# Changing an antibody Fv against a bacterial Dabb family protein

The target was a Dabb family protein from bacteria.

Target sequence: MVYHIVMWNFLDSMTEEEKKSAGSRIKEELMAVKEQVKGAISIEVILSPLSSSNMEMALMSSFENEKALKQYQEHPAHLKAADYIRKVTCSRACMDYEI

Starting Fv: VH: EVQLLESGGGLVQPGGSLRLSCAASGFTFDIIYMAWVRQAPGKGLEWVSRILLAVDFSHYADSVKGRFTISRDNSKNTLYLQMNSLRAEDTAVYYCAGRVRDLDDDDPRGLGNILDHWGQGTLVTVSS VL: DIQMTQSPSSLSASVGDRVTITCRASQSISSYLAWYQQKPGKAPKLLIYKASTLQTGVPSRFSGSGSGTEFSLTISGLQPDDFATYYCQQGYKLPLTFGQGTKVEIK

Here is the predicted structure of the unmutated complex.
Amino acid sequence: MVYHIVMWNFLDSMTEEEKKSAGSRIKEELMAVKEQVKGAISIEVILSPLSSSNMEMALMSSFENEKALKQYQEHPAHLKAADYIRKVTCSRACMDYEI
Amino acid sequence: EVQLLESGGGLVQPGGSLRLSCAASGFTFDIIYMAWVRQAPGKGLEWVSRILLAVDFSHYADSVKGRFTISRDNSKNTLYLQMNSLRAEDTAVYYCAGRVRDLDDDDPRGLGNILDHWGQGTLVTVSS
Amino acid sequence: DIQMTQSPSSLSASVGDRVTITCRASQSISSYLAWYQQKPGKAPKLLIYKASTLQTGVPSRFSGSGSGTEFSLTISGLQPDDFATYYCQQGYKLPLTFGQGTKVEIK
Repeated sequence: MVYHIVMWNFLDSMTEEEKKSAGSRIKEELMAVKEQVKGAISIEVILSPLSSSNMEMALMSSFENEKALKQYQEHPAHLKAADYIRKVTCSRACMDYEI
Repeated sequence: EVQLLESGGGLVQPGGSLRLSCAASGFTFDIIYMAWVRQAPGKGLEWVSRILLAVDFSHYADSVKGRFTISRDNSKNTLYLQMNSLRAEDTAVYYCAGRVRDLDDDDPRGLGNILDHWGQGTLVTVSS
Repeated sequence: DIQMTQSPSSLSASVGDRVTITCRASQSISSYLAWYQQKPGKAPKLLIYKASTLQTGVPSRFSGSGSGTEFSLTISGLQPDDFATYYCQQGYKLPLTFGQGTKVEIK
């Protein structure tokens, strides 16, 4: 099983309303890609971090294997979502691991 | 290089309406947000409105809320400012301004709402 | 709203002089401060952002400092091209607000 964890901050020029709107759209788009890719086990977008956090948004996901993760990442719908995410976020950090 | 060009200024009577345009042109840069800033004759700069392009959210100065509307054309990099119920105190040069994400800017933290690109301005005169 | 107060409102100086313009915010804005230069009949030009970072192409005789509520712009070795009006601007929160401007004139 392969785990894919990504964290971001929103641009610091954005208001709280703008962040909420962007986060909801990102969640919707990433969840929609799950329905189009086999081997995606779980996808969860975290938009309400606790106050001890230094990151504002996270993707918590798991896949059957690395091939499934690659198919998810390369899917046209995911590429479109990633392009949108890049426009409203910064400080991207990613960890992929296998158990 | 991004270039901004305003148009649509002119003379209008109090209570009238006017629409300003700002055409953005250039290559290789992503515009993050665009804004209108005005300057009354012999006065300082006053922020009027900003739109965050990716989320299509608009914000306005209290002095123009309910009278001015910022919008954009999705098919072109063109920003509009619809100005209704104009008053003499709206007389100013109106600048289009914005922020462009630099390809070399890996971590834009600490920048906030800066305006790194400016047009040359268009004059709006509200007088009877 | 965050009020920005510049001082002085104007100054006269000679080529080669060192001049300092100050800007005070009514509440902390961390380092979200920009400085703009404006010449008559022209649009403002960004000089400094993040309180102290020079925009690309701005001469090194310009420098900025400060954080929180107190900020300054310094021009070391004033040149003829530097006679202009300077504005500070907080980018911390909407509404964006500017100082009233400081006109730098040749003596």

All structures and outcomes here are computational predictions of the binding interface, not measurements.

## Round 1: H:G112D

H:G112D yielded a far looser predicted binder than the starting design, the first incumbent. (H: and L: mark the binder's heavy and light chains, each numbered sequentially; target residues have no prefix.)

H:Gly112, in CDR-H3, had hydrogen-bonded through its backbone to Asp12 on a target loop. The variant could not be placed reliably on the target. Plausibly, aspartate crowded this close approach and brought negative charge up against Asp12.

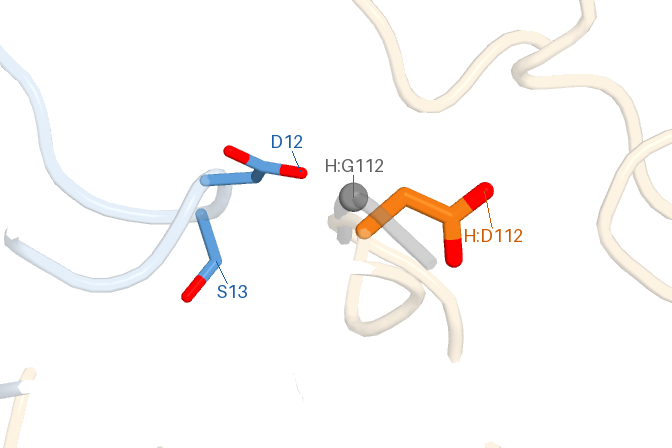
H:G112D near Asp12 and Ser13, with the old side chain gray, the new one orange and target residues blue. Throughout, dashed lines are the polar contacts of just the one model drawn; some don't hold up in repeat predictions, and the text doesn't count them.

## Round 2: H:R50L + H:H59T

Against the incumbent, H:R50L + H:H59T was predicted to leave the Fv a much poorer binder. In CDR-H2, H:Arg50 had formed a salt bridge with helical Glu18 and a hydrogen bond to the Ser13 backbone, while H:His59 rested against Thr15. No dependable binding mode emerged. Leucine can make neither of arginine's polar interactions, a likely cause, though the threonine may have contributed.

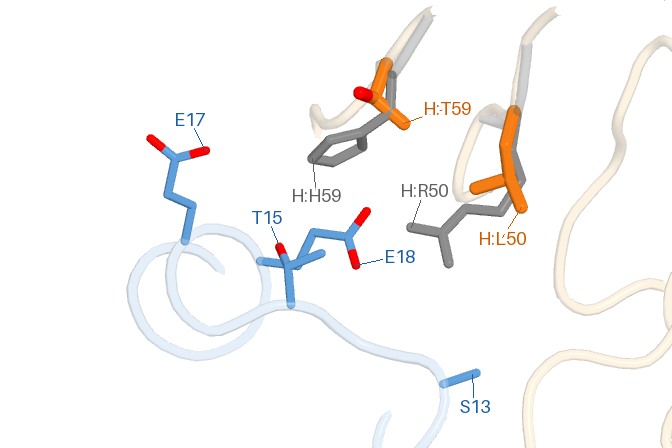
H:R50L + H:H59T laid onto the earlier design's pose, with Ser13, Thr15, Glu17 and Glu18.

## Round 3: H:D30G + H:R50Q + H:L111W

Predicted binding after H:D30G + H:R50Q + H:L111W was far worse than the incumbent's. H:Asp30 in CDR-H1 had made no lasting contact, and H:Leu111 in CDR-H3 only grazed Asp12. The variant's placement was uncertain. Glutamine can hydrogen-bond but has no charge to pair with Glu18, making it a suspect alongside the bulky tryptophan.

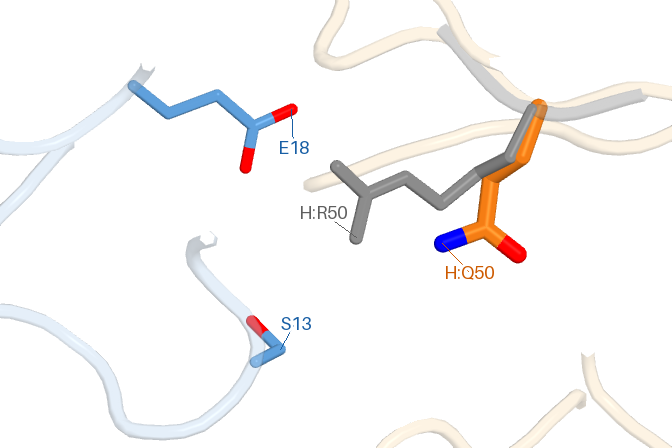
H:R50Q laid onto the earlier design's pose, beside Ser13 and Glu18.

## Round 4: H:D106G + H:G112P

With H:D106G + H:G112P introduced, predicted affinity fell sharply. H:Asp106 in CDR-H3 had only brushed Ser91, whereas H:Gly112 bonded to Asp12. The model found no convincing complex. Proline lacks an amide hydrogen and restricts the backbone, so I suspect it more than the change at H:106.

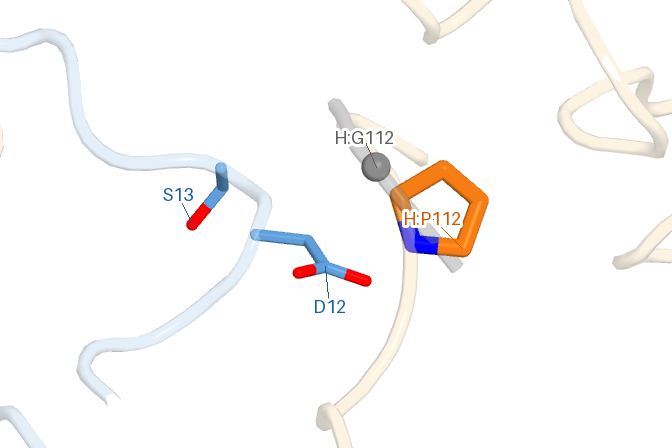
H:G112P beside Asp12 and Ser13.

## Round 5: H:D106E + L:L94I

H:D106E + L:L94I yielded a predicted binder roughly equivalent to the incumbent. Glutamate gave up the faint Ser91 contact, and in CDR-L3, isoleucine only skimmed Thr15 where leucine had packed against it. These conservative swaps apparently disturbed little of value, and neither was kept.

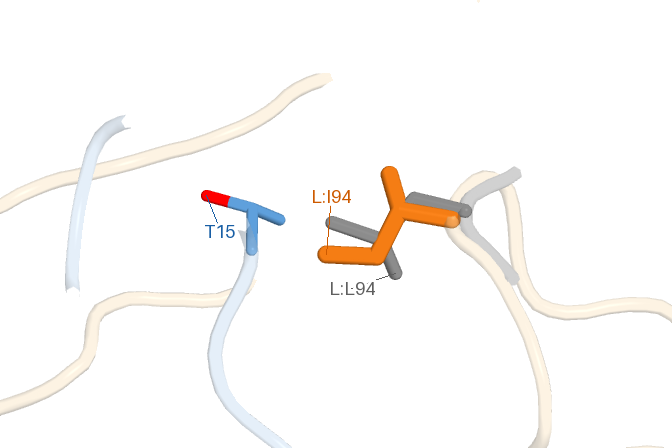
L:L94I next to Thr15.

## Round 6: H:L53N + H:D56T

H:L53N + H:D56T was predicted to leave the Fv a poorer binder than the incumbent. Neither CDR-H2 position touched the target consistently, before or after, and neighbouring H:Ala54 actually gained packing against Lys87. The contacts did not explain the loss.

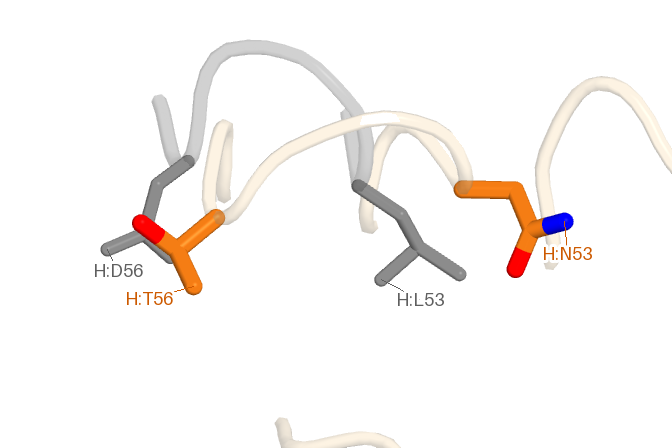
H:L53N + H:D56T, with no target residue close enough to be drawn.

## Round 7: H:R50K + H:D106R + H:G112L

Modelled binding after H:R50K + H:D106R + H:G112L was much worse than the incumbent's. The old residues had reached Ser13 and Glu18, Ser91, and Asp12 respectively; the new set gave no trustworthy arrangement. Lysine kept the charge at H:50 but not arginine's branched hydrogen-bonding group. With H:Gly112 also replaced, this was no clean test of lysine.

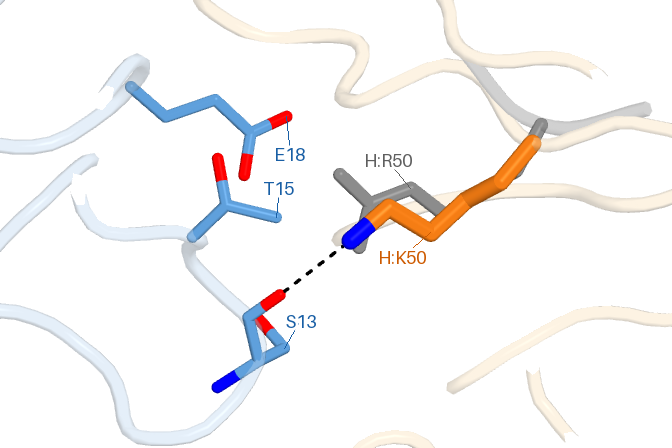
H:R50K with Ser13, Thr15 and Glu18.

## Round 8: H:F57I

With H:F57I introduced, predicted affinity rose, and this design became the incumbent. H:Phe57 in CDR-H2 had lain against Glu17, Glu18 and Ser21 on a target helix. Isoleucine kept the glutamate contacts and lost Ser21, while H:Ala54 gained a backbone hydrogen bond to Tyr84. The smaller side chain may have let the loop settle more favorably against the helices.

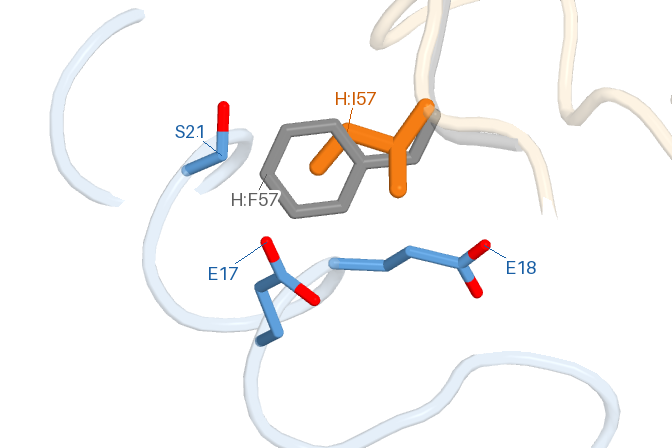
H:F57I beside Glu17, Glu18 and Ser21.

## Round 9: H:D30N + H:Y33I + H:P108S

H:D30N + H:Y33I + H:P108S yielded a tighter predicted binder, and all three changes were carried forward. H:30 remained out of contact. In CDR-H1, H:Ile33 only grazed Ser13, where tyrosine had packed, and H:Ile32 lost Leu11. In CDR-H3, H:Ser108 traded proline's packing on Cys90 for light touches on Leu11, Asp12 and Cys90.

The gain appeared at unchanged H:Asp106, which now hydrogen-bonded to the backbone of Ser91 and Arg92. Removing proline may have freed the loop to reach them, but no change was tested alone.

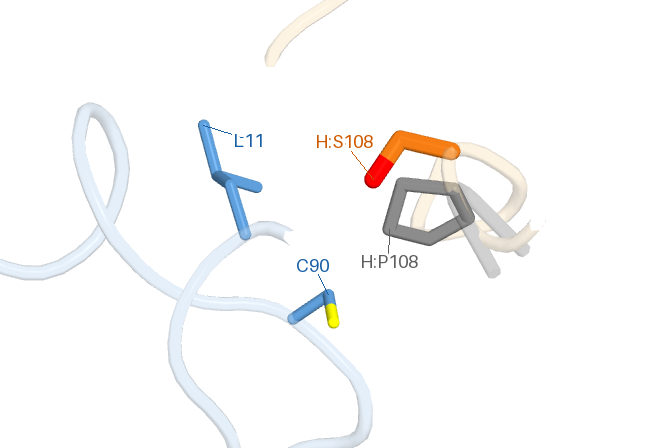
H:P108S near Leu11 and Cys90.

## Round 10: H:S58A + H:L111Y

H:S58A + H:L111Y was predicted to make the Fv a better binder, and the pair joined the incumbent. H:58 in CDR-H2 had no stable target contact either way. H:Leu111 had none by this stage, but H:Tyr111 hydrogen-bonded to Asp12 through its backbone. Any benefit from the ring was therefore probably indirect, through loop shape, and the alanine may have helped too.

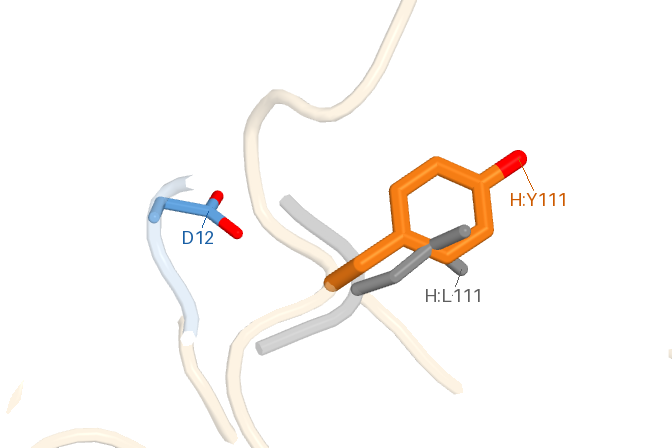
H:L111Y next to Asp12.

## Round 11: H:L103F + H:G112A + L:Y32H

Predicted binding after H:L103F + H:G112A + L:Y32H was far worse than the incumbent's. In CDR-H3, H:103 shifted its packing from Lys87 to Arg86, and H:Ala112 leaned on Leu11 without glycine's bond to Asp12. In CDR-L1, histidine preserved tyrosine's packing and hydrogen bond with Asp12.

Elsewhere, H:Ala54 gained packing on Tyr84 and H:His59 on Thr15, but H:Arg101 lost Leu11, and H:Asp106 lost Cys90 and its backbone pairing with Ser91. Given the earlier H:112 variants, I suspect even a methyl group was too much there.

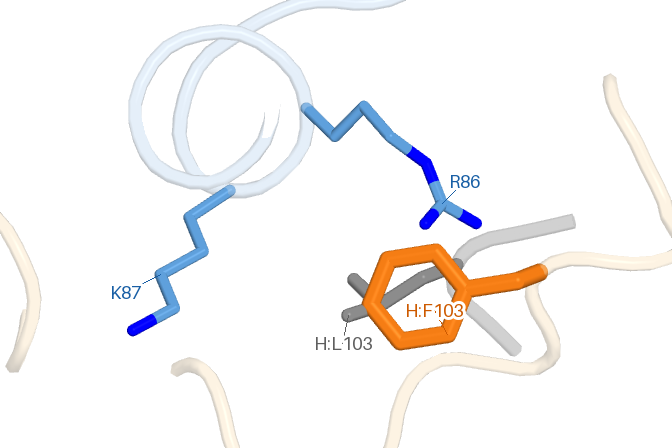
H:L103F beside Arg86 and Lys87.

## Round 12: H:N113R

With H:N113R introduced, computed affinity fell. H:Asn113 in CDR-H3 had packed against Ser13 and hydrogen-bonded to its backbone. Arginine did the same and also reached the Met14 backbone, but H:Tyr111 lost its bond to Asp12. Accommodating the longer side chain may have cost more than the added bond returned.

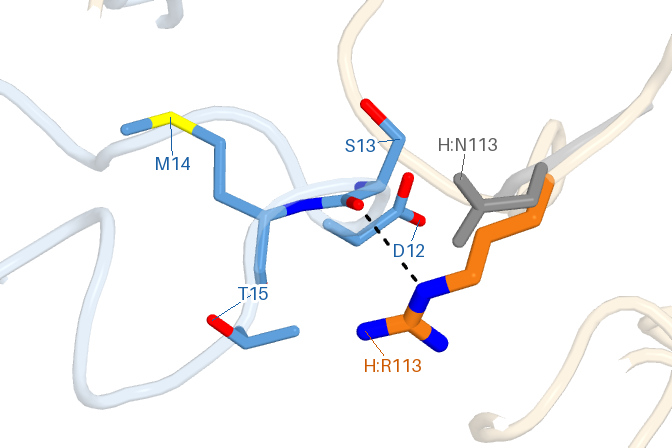
H:N113R along Asp12, Ser13, Met14 and Thr15.

## Round 13: L:Y32L

L:Y32L yielded a predicted binder about equal to the incumbent and was not retained. Leucine still packed against Asp12 but could not replace tyrosine's hydrogen bond, which seemed dispensable. The H:Arg101 contact with Leu11 and the backbone pairing of H:Asp106 with Ser91 also disappeared, so those losses alone probably did not explain round 11.

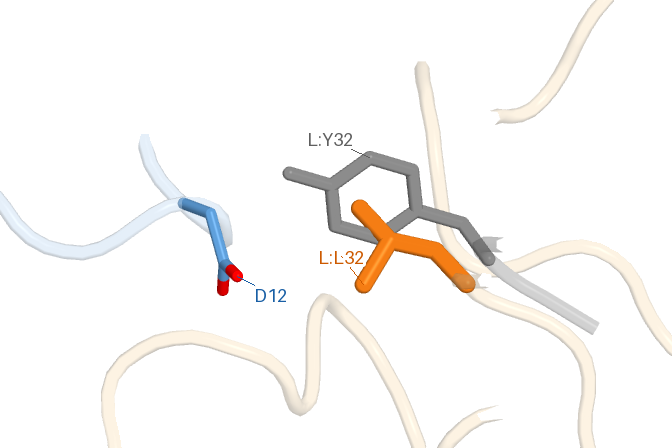
L:Y32L beside Asp12.

## Round 14: H:S108N

H:S108N was predicted to leave binding essentially unchanged, so serine stayed. In the incumbent, H:Ser108 now packed against Cys90. Asparagine kept that contact and added Leu11, while H:Leu103 lost Lys87. The position apparently accepted either small polar residue.

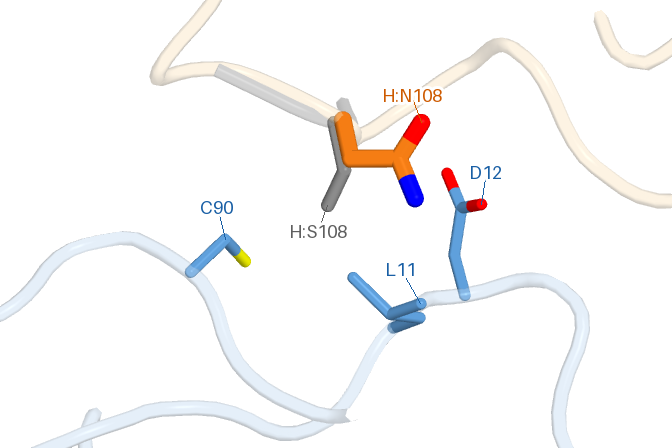
H:S108N among Leu11, Asp12 and Cys90.

## Round 15: H:S108A + L:L94Y

Expected binding after H:S108A + L:L94Y was much worse than the incumbent's. Alanine made only glancing contact with Leu11, Asp12 and Cys90, while tyrosine packed on Thr15 as leucine had. H:Arg109 gained packing on Asn9 and a salt bridge with Glu56, but came close to like-charged Lys19.

H:Asn113 lost its bond to Ser13, H:His59 lost Glu18, and H:Leu103 lost Lys87. This suggested a wider rearrangement, which either change could have triggered.

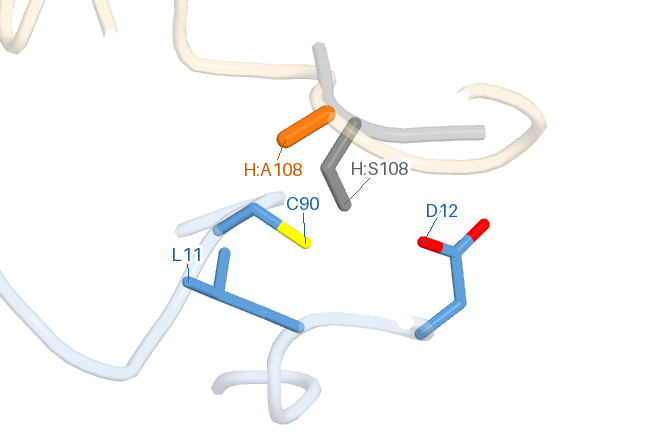
H:S108A near Leu11, Asp12 and Cys90.

## Round 16: H:D106S + H:G110W

With H:D106S + H:G110W introduced, predicted affinity dropped. H:Asp106 had packed along Cys90, Ser91 and Arg92 and bonded to the backbone of the last two; serine held none of this. H:Trp110 merely brushed Asp12, where glycine's backbone had hydrogen-bonded. H:Arg109 picked up Cys90, but H:Arg101 lost Leu11 and H:Leu103 lost Lys87. CDR-H3 had weakened its hold on both target loops, so either change could have been responsible.

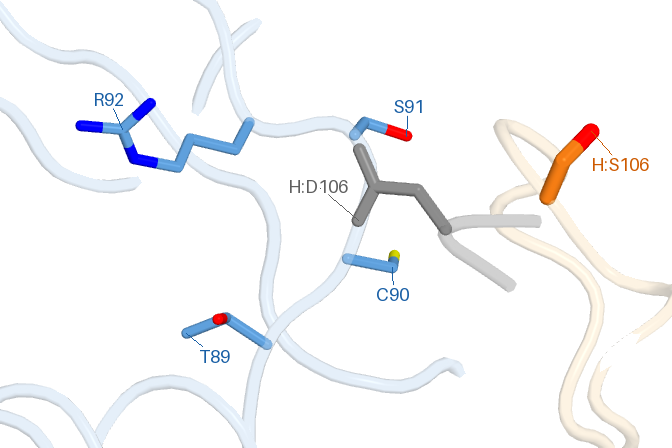
H:D106S beside Thr89, Cys90, Ser91 and Arg92.

## Round 17: H:R50H + H:D106L + L:Y32R

H:R50H + H:D106L + L:Y32R yielded a far looser predicted binder. The shorter, mostly neutral H:His50 lost both Ser13 and Glu18. H:Leu106, with no polar side chain to offer the target backbone, only grazed Ser91. L:Arg32 replaced tyrosine's hydrogen bond to Asp12 with a salt bridge, evidently too little to compensate. The contacts of H:Arg101 with Leu11, H:Tyr111 with Asp12 and L:Leu94 with Thr15 also vanished.

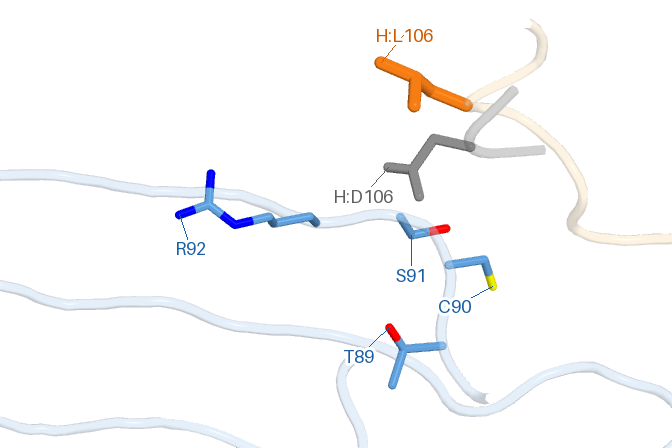
H:D106L beside Thr89, Cys90, Ser91 and Arg92.

## Round 18: H:N113S

Against the incumbent, H:N113S was predicted to leave the Fv a poorer binder. Asparagine's packing and hydrogen bond at Ser13 dwindled to a faint touch. Serine was probably too short, just as arginine had seemed too long.

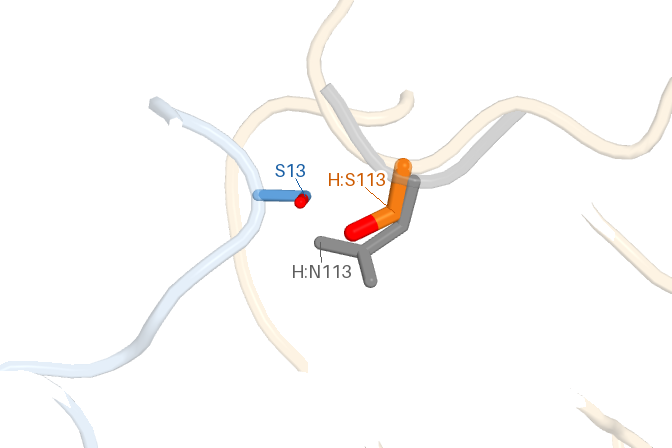
H:N113S next to Ser13.

## The resulting design

The best design was the round 10 incumbent, carrying H:D30N + H:Y33I + H:F57I + H:S58A + H:P108S + H:L111Y. It was predicted to bind far better than the starting Fv, with a confidently modelled interface.

Final Fv: VH: EVQLLESGGGLVQPGGSLRLSCAASGFTFNIIIMAWVRQAPGKGLEWVSRILLAVDIAHYADSVKGRFTISRDNSKNTLYLQMNSLRAEDTAVYYCAGRVRDLDDDDSRGYGNILDHWGQGTLVTVSS VL: DIQMTQSPSSLSASVGDRVTITCRASQSISSYLAWYQQKPGKAPKLLIYKASTLQTGVPSRFSGSGSGTEFSLTISGLQPDDFATYYCQQGYKLPLTFGQGTKVEIK

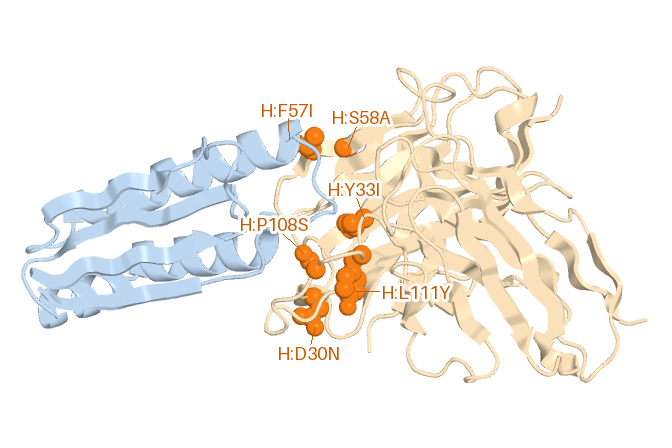
The whole final complex, with the target pale blue, the binder pale orange and side chains that differ from the start as orange spheres.

## What this target wants from a binder

The predictions favored a close backbone fit around Asp12, supplied by H:Gly110, H:Tyr111 and H:Gly112. Every design that replaced H:Gly112 fared far worse, though only aspartate was tested alone. Next door, Ser13 was best served by a medium-length amide at H:113.

On the helix, the predictions favored arginine at H:50, bridging Glu18 and the Ser13 backbone. All its replacements came with large predicted losses, always alongside other changes. Isoleucine beat phenylalanine at H:57, with H:Leu52, H:Val55 and H:His59 also packing on Glu18 and the H:Ala54 backbone reaching Tyr84.

Along the second target loop, the favored design used polar side chains to bind backbone: H:Asp106 at Ser91 and Arg92, and the never-varied H:Arg101 at Thr89 and helical Arg86. Serine or asparagine suited H:108, against Cys90. The light chain allowed some latitude, with leucine tolerated at L:32 and isoleucine at L:94 in an earlier design.

The predictions argued against adding bulk at H:Gly110 or H:Gly112, replacing H:Arg50, resizing H:Asn113, or removing H:Asp106 once it had engaged. New contacts elsewhere did not make up for disturbing these positions.